The target is a DUF4911 domain-containing protein from Spirochaetales.

Target sequence: MKVVAVKDITRKDVPIYYRRVFTATAVLEILNEHLTRNIEFIIETKPTGAREVTVNLLELLEYPLVPVLRELRESITAMDKNGALP

Starting binder sequence: NLKLFKKLIRKIIKFMLKKTKDKEIKSILKQILRTLEEATSKKQLLIIFIDIQILIEEDKEFYDLFVGDDGDPEASKAFKKAFKLYKKFSQ

Every structure and effect described here comes from a prediction model, and no binding was measured.

## Design 1: S27N

S27, on the binder's second helix, only grazes the target strand at T54, V55 and N56. Replacing it with asparagine is predicted to improve binding. N27 rests against the target's T54, so the longer side chain probably closes a gap that serine leaves open. This design becomes the incumbent, the best so far and the basis for further substitutions.

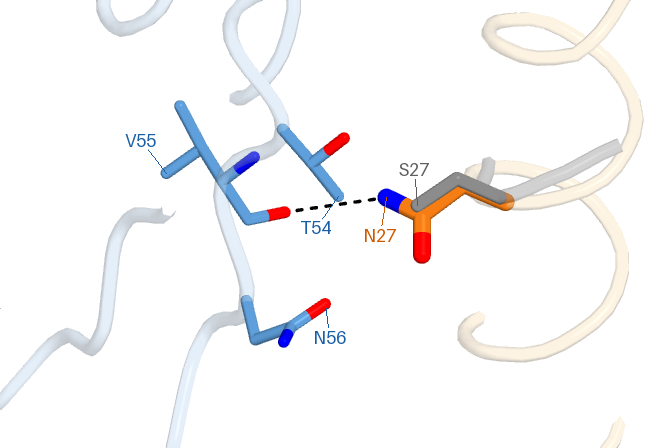
S27N beside target T54, V55 and N56, with the old side chain in gray, the new one in orange and target residues in blue. Only one of the repeated predictions is pictured each time, with dashes for its possible hydrogen bonds; some don't hold up in repeat predictions, and the text doesn't count them.

## Design 2: I32Y, I47F, L55F

Three aliphatic binder residues become aromatic. I32, on helix 2, brushes target L65 and V66; on helix 3, I47 lies against target E62, Y63 and P64, and L55 against V66. The result is a large predicted loss, and no reliable complex emerges. The rings may be too bulky for this surface, though none can be blamed individually. The incumbent stays.

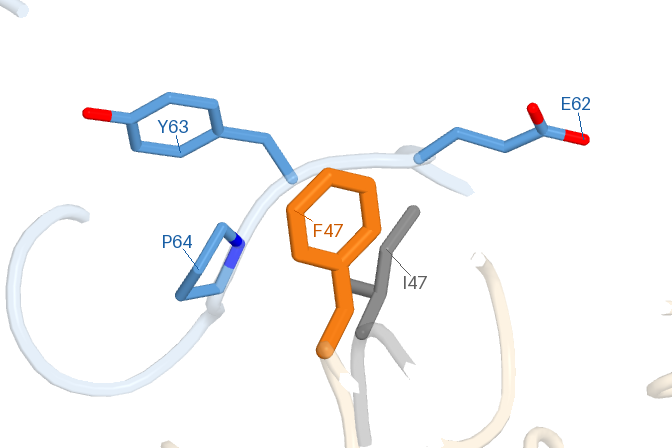
I47F with target E62, Y63 and P64.

## Design 3: Q31A, I32V, E58M

The binder's Q31 hydrogen-bonds to target N56 and the backbone of V55 and L57, and leans on N56 and L69. I32 lightly touches target L65 and V66, while E58, on helix 3, forms a salt bridge with target R70. Together the substitutions are predicted to impair binding, and they are dropped.

A31 and V32 hardly reach the target, and M58 meets R70 without a complementary charge. New contacts elsewhere, including a salt bridge from binder E24 to R70, apparently fail to compensate. The lost polar bonds at 31 and 58 are plausible causes.

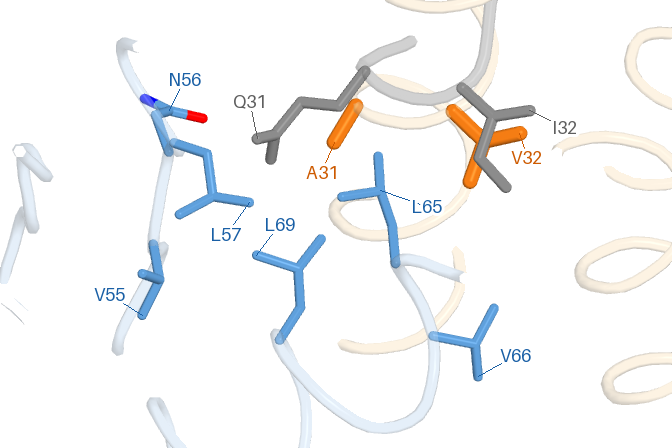
Q31A and I32V with target V55, N56, L57, L65, V66 and L69.

## Design 4: I28A, I32H, L55K

The binder's I28, on helix 2, sits against target V66 and L69, I32 skims L65 and V66, and L55 also contacts V66. This combination is predicted to diminish binding sharply. The model cannot place the binder with confidence, probably because shrinking one side chain and making two polar strips the cover from a hydrophobic patch. The incumbent is unchanged.

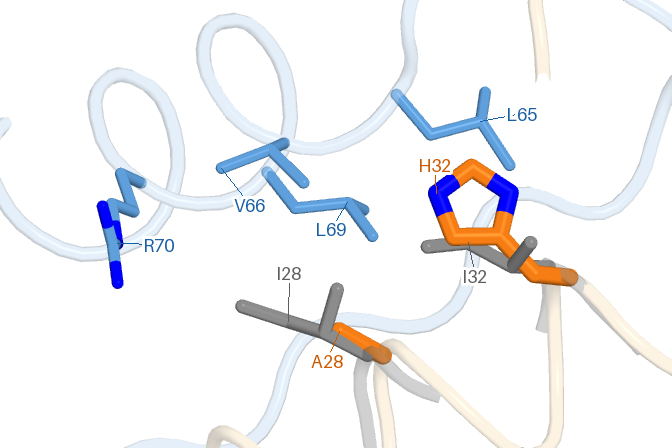
I28A and I32H, overlaid on the earlier design's pose, with target L65, V66, L69 and R70.

## Design 5: F15E

F15, on the binder's first helix, has no consistent contact with the target. With glutamate here, predicted binding is essentially unchanged. E15 makes no steady contact either, which may explain why such a drastic change in chemistry goes unnoticed. It is not carried forward.

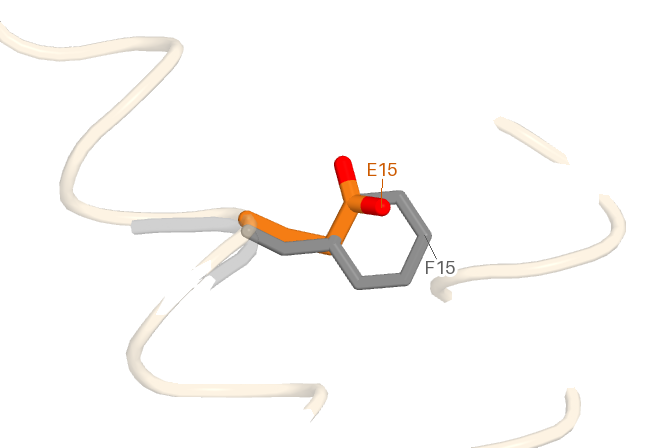
F15E, with no target residue close enough to draw.

## Design 6: F89L

F89 lies on helix 5, near the binder's C-terminus, and does not engage the target. Leucine brings neither a predicted gain nor a loss. It keeps the position hydrophobic and likewise stays out of the interface. The incumbent retains F89.

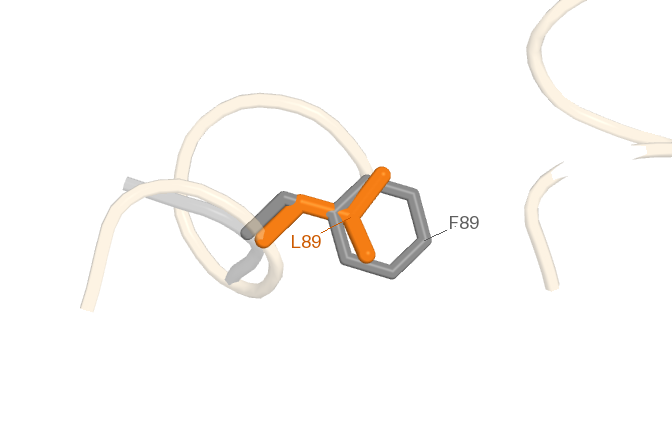
F89L, with no target residue in drawing range.

## Design 7: D72G, F83L, L85K

D72 sits in a binder loop, and F83 and L85 on helix 5, all without lasting target contacts. Predicted binding stays about level. The replacements gain no contacts, suggesting that these positions have little say in recognition, and none is kept.

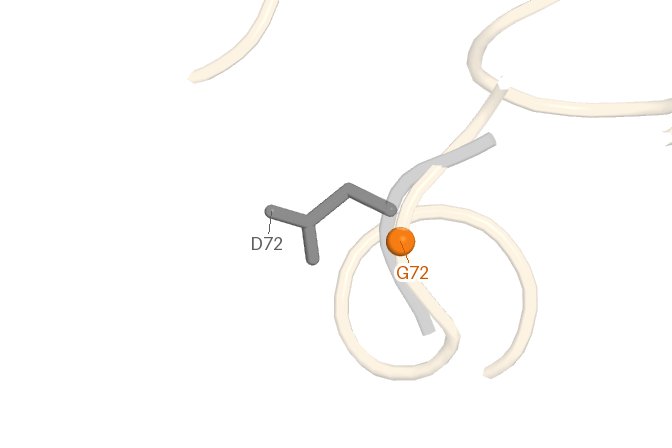
D72G, with no target residue near enough to show.

## Design 8: K23R, N27D, I28R

All three positions are on binder helix 2. K23 forms salt bridges with target E44 and E52, close to the like-charged K46; N27 contacts T54; and I28 covers V66 and L69. The substitutions are predicted to impair binding severely, leaving no trustworthy pose. Arginine at 28 would put a charge against hydrophobic side chains, near the target's own arginines, but the other two changes may contribute. The incumbent stands.

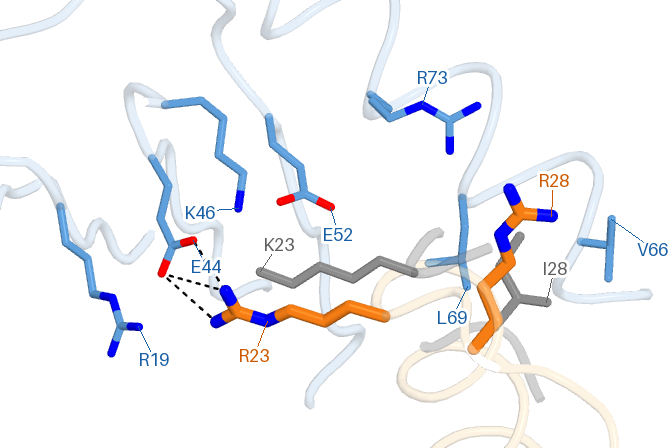
K23R and I28R with target E44, K46, E52, V66, L69 and R73.

## Design 9: E24D, Q31N, F49M

On binder helix 2, E24 lies against target R73 and forms a salt bridge with it. Q31 bonds to the target's V55 and L57 backbone and to N56, and touches L69. F49, on helix 3, has no steady target contact. The trio is predicted to boost binding and becomes the new incumbent.

D24 preserves the salt bridge. N31 keeps the backbone bonds and the L69 contact while letting go of N56, and M49 remains off the interface. Elsewhere, binder K23 settles against target E52, and binder Q44 touches and hydrogen-bonds to target E62. The shorter side chains at 24 and 31 may let the binder seat more closely, although no substitution can be credited alone.

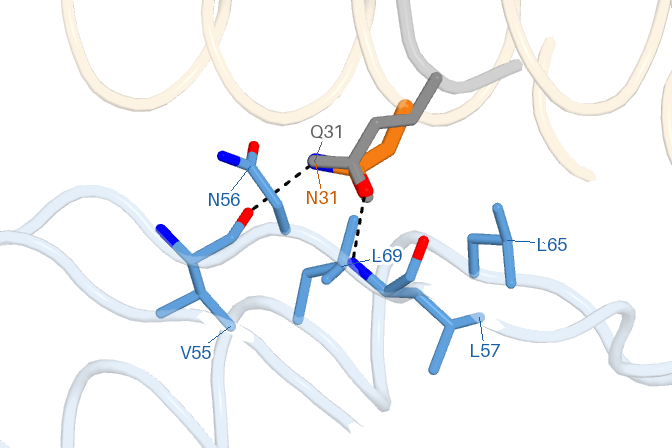
Q31N with target V55, N56, L57, L65 and L69.

## Design 10: K43N

K43, on binder helix 3, forms a salt bridge with E62 in a target loop. Asparagine leaves predicted binding much as it was. N43 hydrogen-bonds to the same glutamate, so a neutral polar partner seems sufficient. The incumbent keeps its lysine.

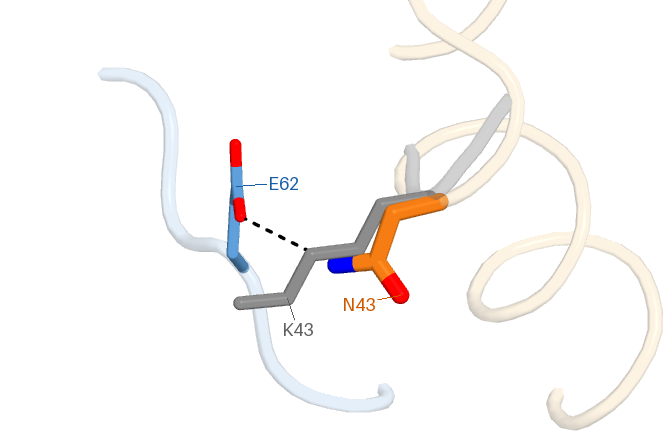
K43N with target E62.

## Design 11: I54W

The binder's I54, on helix 3, rests on target V66. Substituting tryptophan makes no appreciable difference to predicted binding. W54 lies against target P64 and P67 instead. Aromatic rings often stack well on proline, and here one nonpolar contact seems simply to replace another. I54 is retained.

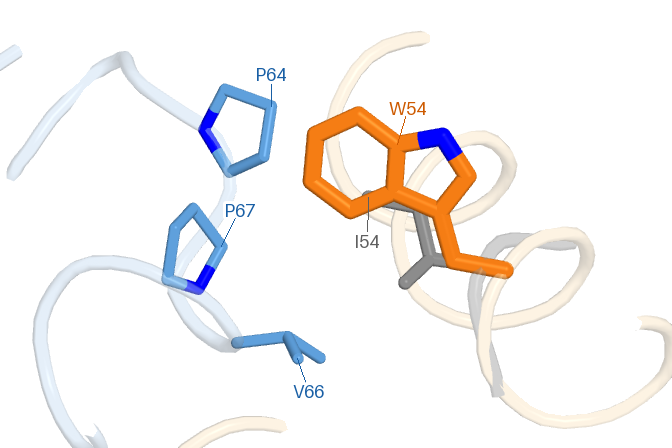
I54W with target P64, V66 and P67.

## Design 12: R34H

R34, on binder helix 2, makes only glancing contact with target N56 and L57. The prediction for histidine is on a par with the incumbent. H34 has no steady hold on the target, implying that the arginine's contact is worth little. The substitution is not adopted.

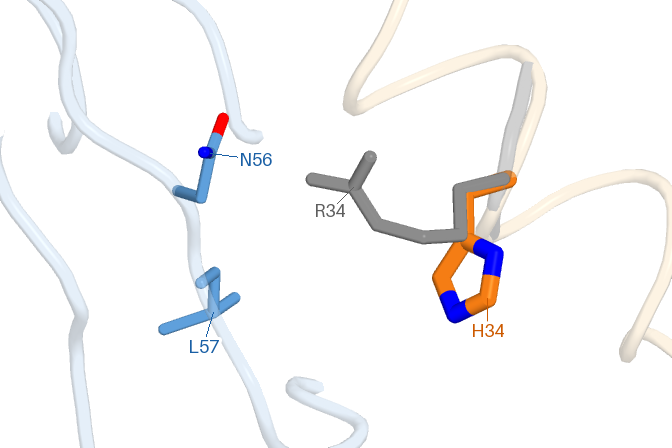
R34H with target N56 and L57.

## Design 13: I32S, R34K, I50K

In the current incumbent, I32 sits against target L65, R34 grazes N56 and L57, and I50, on helix 3, lies on P64. The outcome is a predicted loss, so the incumbent holds.

S32 only skims L65, K34 brushes target L57 and L58, and K50 still contacts P64. Since position 34 tolerates histidine, the likelier causes are the weakened hydrophobic contact at 32, the new charge beside proline at 50, or both.

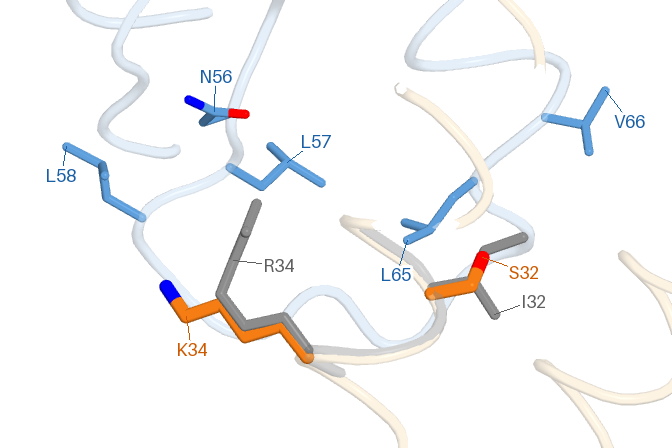
R34K and I32S with target N56, L57, L58, L65 and V66.

## Design 14: I28V

The binder's I28 covers V66 and L69 on the target helix. Trimming it to valine has a roughly neutral effect on predicted binding. V28 reaches both residues, so a slightly smaller branched hydrophobe appears adequate. The incumbent keeps isoleucine.

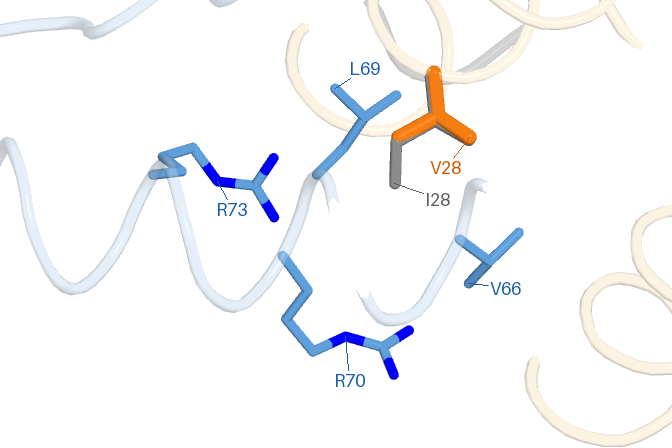
I28V with target V66, L69, R70 and R73.

## Design 15: I32V, R34K, E61I

The binder's I32 contacts target L65, R34 lightly touches N56 and L57, and E61, on helix 4, has no regular target partner. Predicted binding holds steady, and the incumbent is retained.

V32 maintains the L65 contact, K34 grazes target L57 and L58, and I61 stays uninvolved. The apparent tolerance of R34K points further toward I32S or I50K in design 13. That of I32V similarly points toward Q31A or E58M in design 3, though the background differs.

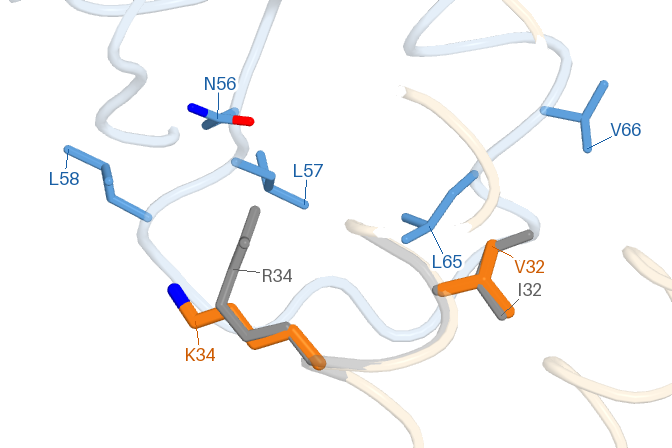
I32V and R34K with target N56, L57, L58, L65 and V66.

## Design 16: K43L, I47K, E58Y

Along binder helix 3, K43 pairs with target E62, I47 lies across E62, Y63 and P64, and E58 pairs with R70. A large loss is predicted, with no dependable binding mode. Removing both salt bridges while putting a charge into a nonpolar contact is probably too much, but the effects cannot be separated. None of the substitutions is kept.

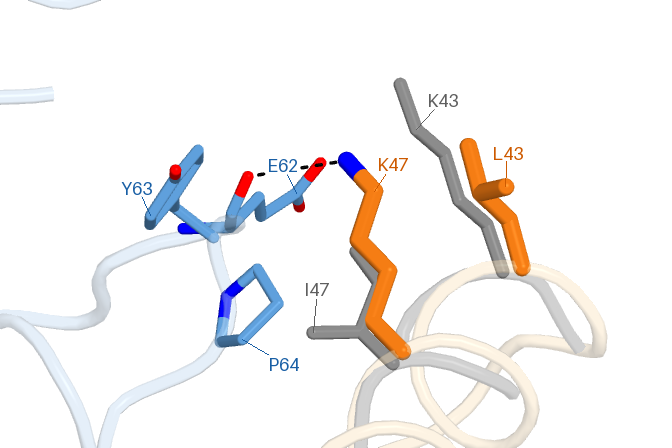
I47K and K43L with target E62, Y63 and P64.

## Design 17: N31Q, G68K, D69G

The binder's N31, which bonds to the target's V55 and L57 backbone and touches L69, reverts to glutamine. G68 and D69 lie in a binder loop with no steady target contact. These changes are predicted to diminish binding and are discarded.

Q31 keeps those contacts and regains target N56, but binder K23 no longer nestles against E52, and binder N27 loses a hydrogen bond to the V55 backbone. As design 9 also suggests, the longer amide may hold helix 2 slightly away from the strand. The loop substitutions make no steady contacts, yet could act indirectly.

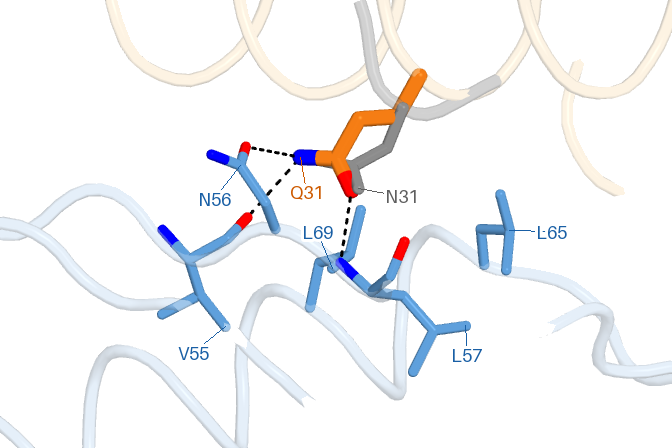
N31Q with target V55, N56, L57, L65 and L69.

## What the predictions favor

The best design overall is design 9, which carries E24D, S27N, Q31N and F49M. It is predicted to bind better than the starting sequence, with a confidently modelled interface.

Final binder sequence: NLKLFKKLIRKIIKFMLKKTKDKDIKNILKNILRTLEEATSKKQLLIIMIDIQILIEEDKEFYDLFVGDDGDPEASKAFKKAFKLYKKFSQ

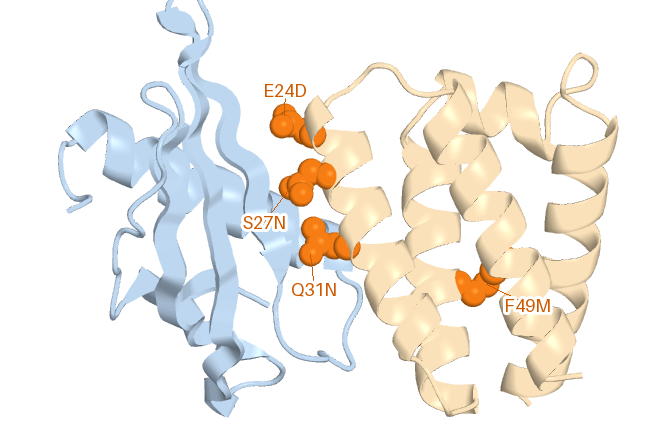
The final complex, with the target in pale blue, the binder in pale orange and side chains that differ from the start as orange spheres.

Binder helices 2 and 3 carry the interface. The predictions favor aliphatic side chains at binder positions 28, 32, 47, 50, 54 and 55, covering target P64, L65, V66 and L69. Valine serves at 28 or 32, and 54 accepts tryptophan. Amid these, binder D51 hydrogen-bonds to the L65 and V66 backbone, although its importance is untested.

Along the target strand, the favored design has short amides: N27 and N31 both bond to exposed backbone. Around the rim it matches charges, with binder K23 facing target E52, D24 facing R73, E58 facing R70, and K43, helped by Q44, facing E62. Asparagine also suffices at 43.

The predictions disfavor combinations that put charged or polar groups into the hydrophobic patch, crowd it with several aromatic rings, or strip away the polar bonds around it. Changes confined to the binder's periphery offer no predicted gain.